The target is an unannotated protein from an Actinomycetes bacterium: MGLSPAAEIVEIERVRTLDGLPTAVQTLCFPARLVPGLERVGLEDVSLYELLYSTYEIKPARCDYTLQAERAEILVAQHLEIDEGAPVLVGRERTVDGDERVICVGRIVHRGDAYRFTASLYRF

The starting design is an 85-residue minibinder: MEFRLTEGDLEINLKVPDDITEDEALALVTLVARDFFFDYHGGGYSDEPELIIPIFQRGRNYTIIIEREDTGDESVWKAVLLPPN

The binder's second strand pairs with the target's strand from Ala61 to Leu67. Its helix covers a largely hydrophobic surface that includes target Tyr49, Tyr65 and Leu67, and brings acidic side chains up to target Arg14 and Arg16.

None of these binders has been made or tested; all structures and binding effects are computed. Every swap is in the binder, and every variant is compared with the current lead, initially the starting design. Swaps carry forward only when a variant takes the lead.

## Variant 1

With phenylalanine in place of Leu10, valine in place of Ile12 and tyrosine in place of Phe36, is binding increased, decreased or unchanged?

Prediction: Decreased. In the lead, Leu10 and Phe36 both rest against target Tyr49, while Ile12 grazes target Cys63. An added hydroxyl at 36 may be awkward to bury, but the variant has no reliable pose to show which swap matters.

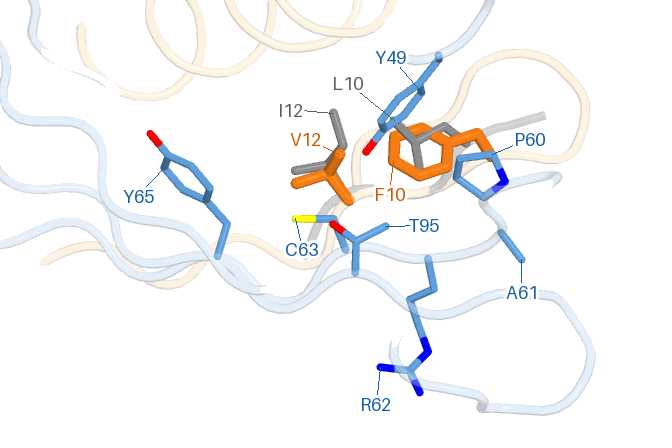
Phenylalanine at 10 and valine at 12 near target Tyr49, Pro60 and Cys63, with old side chains gray, new ones orange and target residues blue. Throughout, dashed lines are the polar contacts of just the one model drawn; a bond that most other predictions lack is treated as absent in the text.

## Variant 2

Does valine in place of both Asp39 and Leu82 make the binder less effective?

Prediction: Yes, far less effective. Asp39 forms salt bridges with target Arg14 and Arg16, whereas Leu82 has no lasting contact. No dependable pose emerges, but losing the negative charge is the likelier cause.

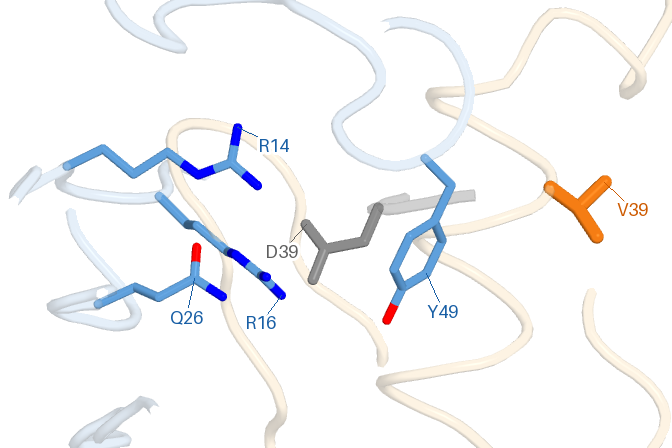
Valine at 39, overlaid on the earlier pose, with target Arg14, Arg16 and Gln26.

## Variant 3

How is the favourability of binding affected by aspartate in place of Glu11, glutamate in place of Lys15 and phenylalanine in place of Tyr45?

Prediction: It goes down. Glu11 and Lys15 bond to the target strand through their backbones, which the replacements could also do, and Tyr45 has no stable contact here. These contacts leave the loss unexplained, and the new pose is uncertain.

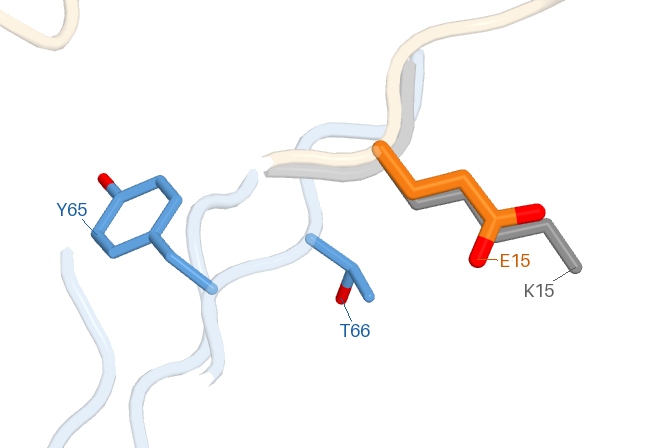
Glutamate at 15 beside target Tyr65 and Thr66.

## Variant 4

Is binding increased, decreased or unchanged by arginine in place of Leu28, isoleucine in place of Leu31 and asparagine in place of Ala79?

Prediction: Essentially unchanged. In a shifted pose, Arg28 keeps target Leu67 and Leu89 but loses target Tyr115. Ile31 and Asn79 both reach target Phe117, and Asn79 makes a backbone hydrogen bond with target Thr118. Gains and losses may cancel.

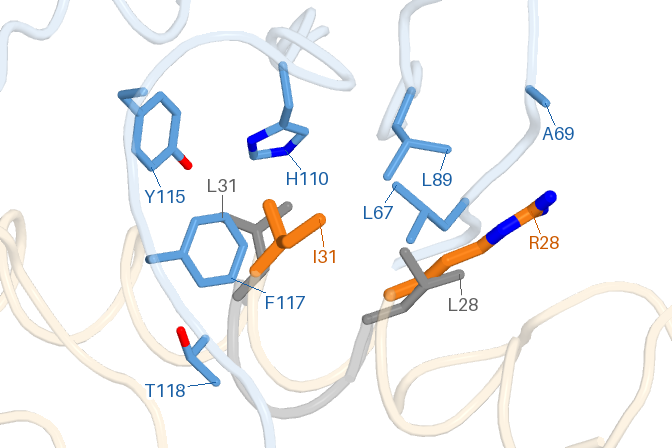
Arginine at 28 and isoleucine at 31 with target Leu67, Leu89, His110 and Phe117.

## Variant 5

Do isoleucine in place of Tyr40 and asparagine in place of Asp47 make the binder less effective?

Prediction: No, more effective, and this becomes the current lead. Like the tyrosine, Ile40 touches target Tyr49 and bonds through its backbone to target Ser47, so a ring seems unnecessary. Residue 47 makes no consistent contact before or after. Binder Glu74 no longer sits near the like charge of target Asp19, but that also happens in variant 4, so the gain has no clear explanation.

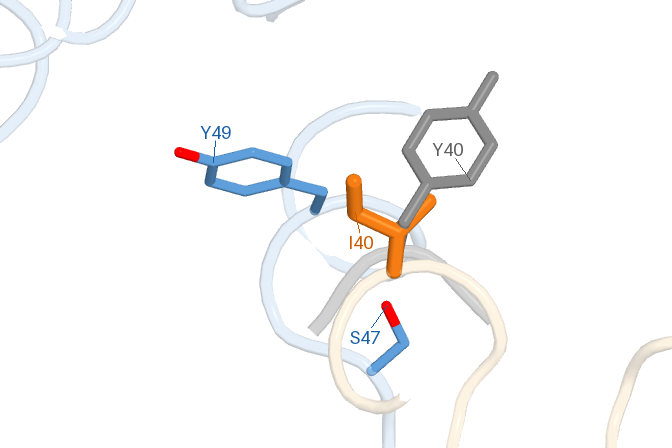
Isoleucine at 40 with target Ser47 and Tyr49.

## Variant 6

What happens to the favourability of binding with tyrosine in place of Asp9 and phenylalanine in place of Leu14?

Prediction: It falls sharply, leaving no reliable pose. Tyrosine cannot reproduce Asp9's salt bridge with target Lys59, and phenylalanine may crowd the spot where Leu14 meets target Tyr65. Either could be responsible.

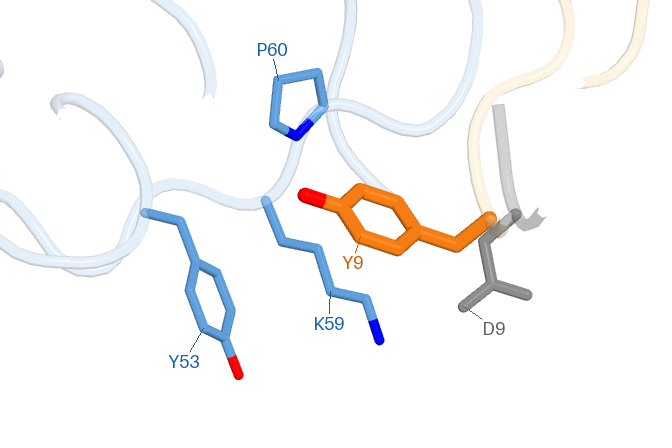
Tyrosine at 9 near target Tyr53, Lys59 and Pro60.

## Variant 7

With arginine in place of Glu2, isoleucine in place of Arg34 and glutamate in place of Asp39, is binding increased, decreased or unchanged?

Prediction: Greatly decreased. In the lead, Arg34 lies against target Tyr115 and Phe117, hydrogen bonding to the former, while Glu2 has no regular target partner. Glutamate preserves the charge facing the target's arginines. With the new pose unresolved, no single swap can be blamed.

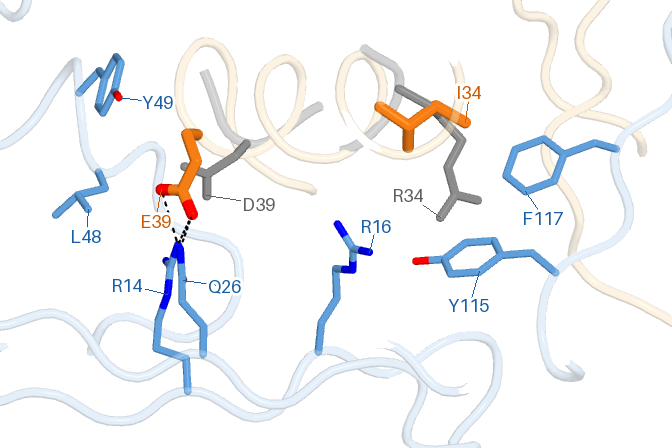
Glutamate at 39 and isoleucine at 34 with target Arg14, Arg16, Tyr115 and Phe117.

## Variant 8

Is the binder less effective with glutamate in place of Asp39, asparagine in place of Pro54 and arginine in place of Glu67?

Prediction: No, about equally effective. The longer Glu39 keeps both salt bridges, adds a hydrogen bond to target Gln26 and settles against target Leu48 and Tyr49. Positions 54 and 67 remain without firm contacts, and binder Asp9 loses its packing against target Lys59. Glutamate at 39 thus seems tolerable, which points to the other swaps, or the combination, in variant 7.

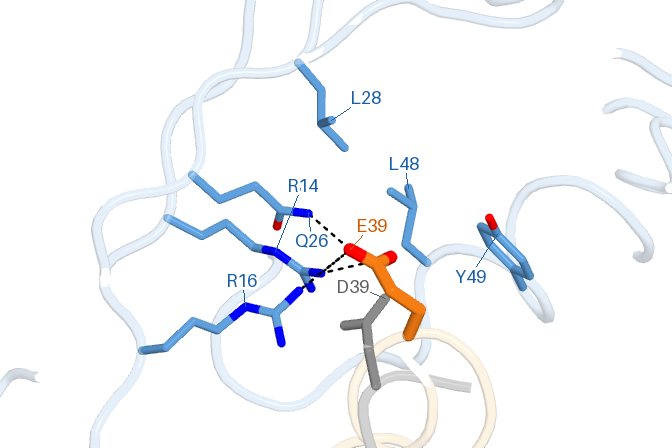
Glutamate at 39 among target Arg14, Arg16, Gln26, Leu48 and Tyr49.

## Variant 9

How does the favourability of binding respond to tyrosine in place of both Leu10 and Ser75?

Prediction: It drops steeply. Leu10 nestles against target Tyr49, Pro60 and Ala61, where a hydroxyl might lack a partner. Ser75 has no persistent target contact, though a large ring there could disturb the binder itself. The pose is too uncertain to decide.

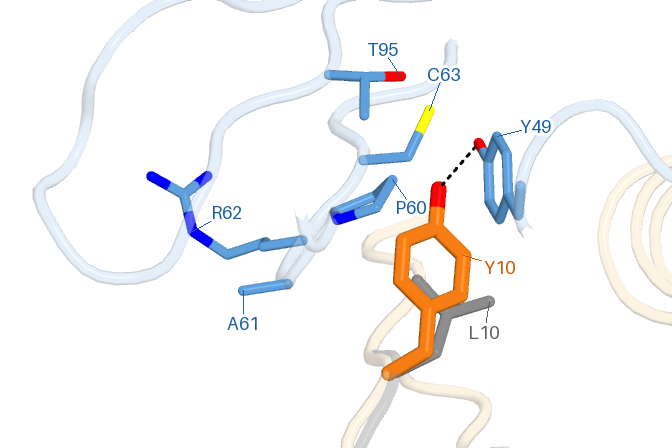
Tyrosine at 10 near target Tyr49, Pro60 and Ala61.

## Variant 10

Is binding increased, decreased or unchanged by phenylalanine in place of Leu10, aspartate in place of Leu28 and valine in place of Thr30?

Prediction: Increased, making this the current lead. Phe10 keeps leucine's contacts and extends to target Arg62 and Cys63. Asp28 holds target Leu67 but loses target Leu89, and Val30 gives up threonine's contact with target Phe117. The broader packing at 10 may help, although the swaps cannot be separated. Phenylalanine can apparently fit here, turning suspicion in variant 1 toward its companions.

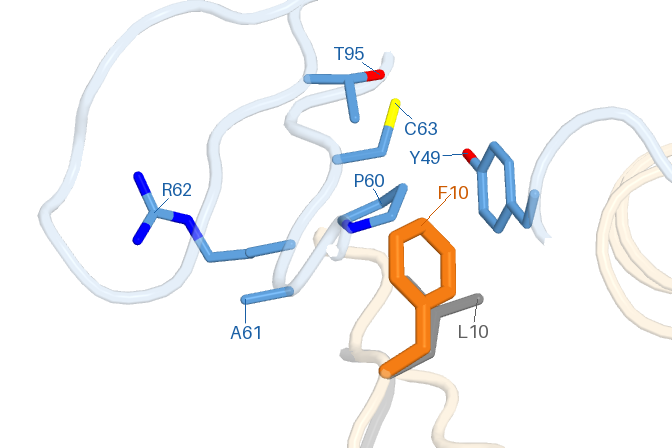
Phenylalanine at 10 with target Tyr49, Pro60, Ala61, Arg62 and Cys63.

## Variant 11

Does the binder become less effective with phenylalanine in place of both Leu26 and Leu31, and aspartate in place of Glu74?

Prediction: Yes, less effective. Phe26 gains target Leu121, Phe31 adds target Leu89 and Phe117 to leucine's His110 and Tyr115, and Asp74 brushes target Leu18. However, binder Asp39 loses its packing with target Leu48 and nears the like charge of target Glu93. The larger rings may gain contacts at the cost of how the helix sits.

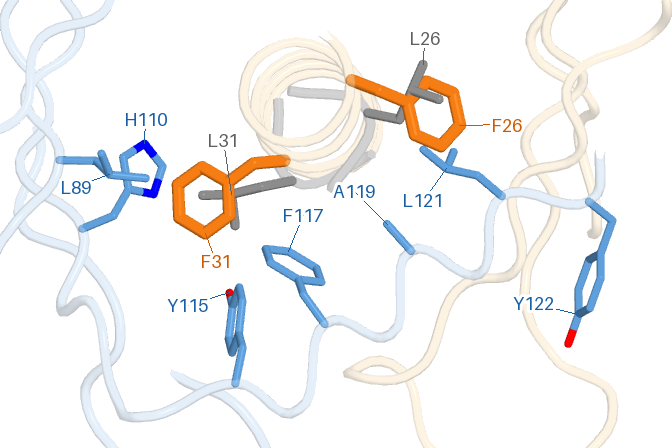
Phenylalanines at 26 and 31 with target Leu89, His110, Phe117 and Leu121.

## Variant 12

How is the favourability of binding affected by leucine in place of Asp28, isoleucine in place of Arg34 and phenylalanine in place of Trp77?

Prediction: It goes down. Leu28 touches target Leu67 just as aspartate does. The pose moves, and positions 34 and 77 both leave target Phe117, with Ile34 skimming target Tyr115 and Phe77 meeting target Leu18. Binder Asp35 loses its hydrogen bond to target His110, and binder Asp39 its salt bridge with target Arg14, which may contribute.

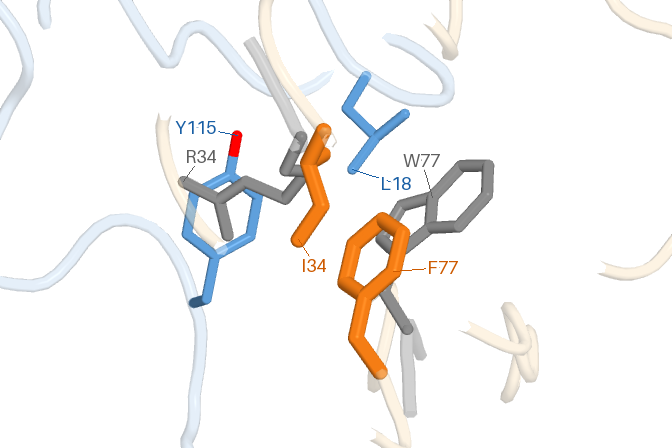
Phenylalanine at 77 and isoleucine at 34 with target Leu18 and Tyr115, the old binder overlaid on the new pose.

## Variant 13

With isoleucine in place of Arg34 and asparagine in place of Pro54, is binding increased, decreased or unchanged?

Prediction: Roughly unchanged. The binder shifts, position 34 trades target Phe117 for Thr118, and position 54 still lacks a stable contact. Binder Asp39 again loses target Arg14, perhaps offset by binder Ala27 and Val30 reaching target Tyr115. Isoleucine at 34 alone therefore seems unlikely to explain variants 7 and 12.

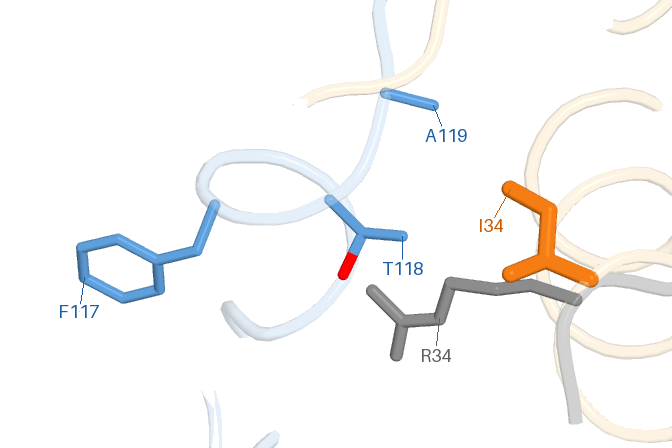
Isoleucine at 34 near target Phe117, Thr118 and Ala119.

## Variant 14

Do leucine in place of Phe10, glutamate in place of Asp39 and asparagine in place of Pro54 make the binder less effective?

Prediction: No, far more effective, and this becomes the current lead. In an altered pose, Leu10 gives up target Arg62 and Cys63, while binder Ile12 picks up the cysteine. Glu39 pairs with target Arg14 and gains target Gln26, leaving target Arg16 to binder Asp35. Asn54 now lies against target Tyr122, and removing proline may suit this binder strand. Variant 8 has these same three residues without a gain, so the benefit probably depends on the surrounding sequence.

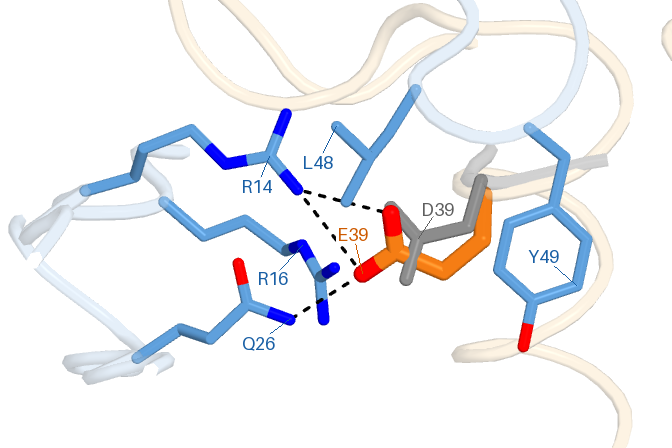
Glutamate at 39 with target Arg14, Arg16, Gln26, Leu48 and Tyr49.

## Variant 15

What happens to the favourability of binding with isoleucine in place of Asp9, valine in place of Phe36 and threonine in place of Glu39?

Prediction: It falls a long way, and no credible pose remains. The swaps remove the acids facing target Lys59 and Arg14, along with the ring that sits among target Tyr49, Cys63 and Tyr65. Any of these losses could matter.

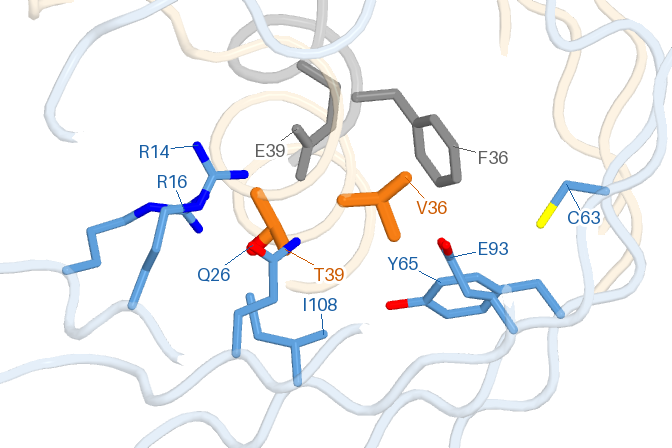
Threonine at 39 and valine at 36, overlaid on the earlier pose, with target Arg14, Gln26, Cys63 and Tyr65.

## Variant 16

Is binding increased, decreased or unchanged by glycine in place of Ala27, phenylalanine in place of Leu31 and isoleucine in place of Gly43?

Prediction: Greatly decreased. Phe31 again adds target Leu89, but the pose shifts and binder Asp35 loses its hydrogen bond to target His110. Ile43 loses glycine's backbone bond to target Asp45, perhaps because the loop needs glycine's flexibility. Position 27 has no lasting contact either way, though glycine may loosen the helix.

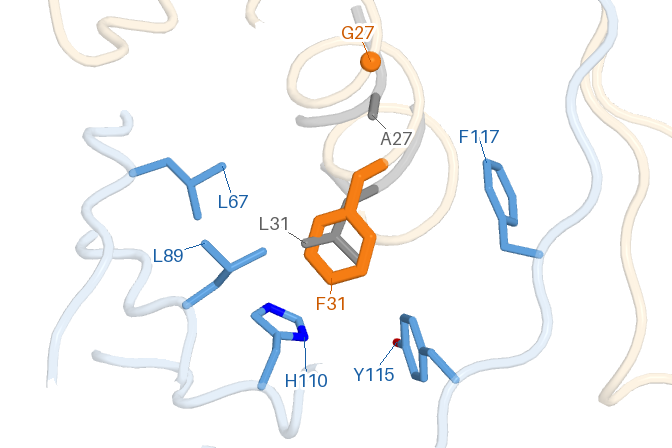
Phenylalanine at 31 and glycine at 27 near target Leu89, His110 and Tyr115.

## Variant 17

Is the binder less effective with proline in place of Glu11, histidine in place of Tyr45 and methionine in place of Phe56?

Prediction: Yes, much less effective, with no trustworthy pose. Proline lacks a backbone NH and would probably disrupt pairing with target Ala61 and Cys63. In the lead, Tyr45 lies along target Arg14, Val15 and Arg16 and hydrogen bonds to target Arg16 and Gln26, while Phe56 meets target Tyr122 and Phe124. All three swaps put contacts at risk.

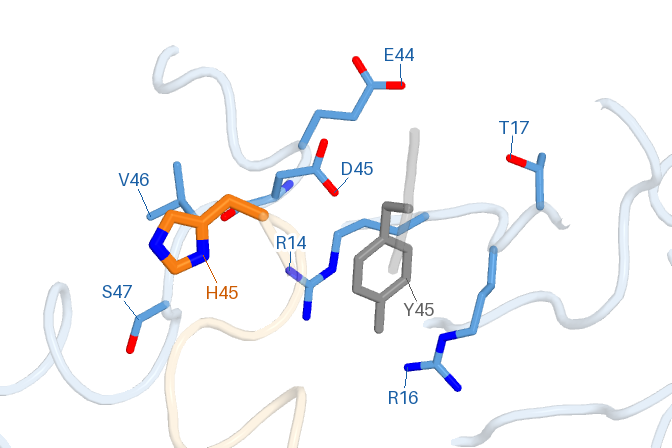
Histidine at 45, overlaid on the earlier pose, with target Arg14, Arg16, Thr17 and Asp45.

## What the target wants

The best design overall is variant 14, predicted to bind far better than the start: MEFRLTEGDLEINLKVPDDITEDEALADVVLVARDFFFEIHGGGYSNEPELIINIFQRGRNYTIIIEREDTGDESVWKAVLLPPN

It carries Asp28, Val30, Glu39, Ile40, Asn47 and Asn54, with the original Leu10 restored.

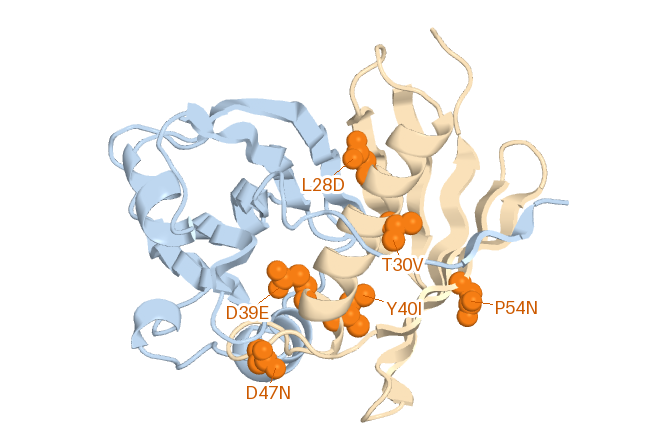
The final complex, with the target pale blue, the binder pale orange and side chains that differ from the start as orange spheres.

The predictions favor a binder that pairs with two target strands: binder residues 11 to 15 along target Ala61 to Leu67, and binder residues 53 to 57 along target Ser120 to Phe124. Hydrophobic side chains support this, with leucine or phenylalanine at binder position 10 and Phe36 beside target Tyr49, Leu14 on target Tyr65, Leu31 by target His110, and Phe56 on target Tyr122.

They also favor acids facing the target's positive charges: binder Asp9 for Lys59, Asp35 for Arg16, and Glu39 for Arg14. In the binder's loop, Gly43 bonds to target Asp45 and Tyr45 lies against the target's arginines.

The changes to avoid appear to be removing the acid at binder position 9 or 39, enlarging Leu31 to phenylalanine, replacing Phe36 or Gly43, and putting proline in a paired strand. Each comes with other swaps, so these cautions remain inferences.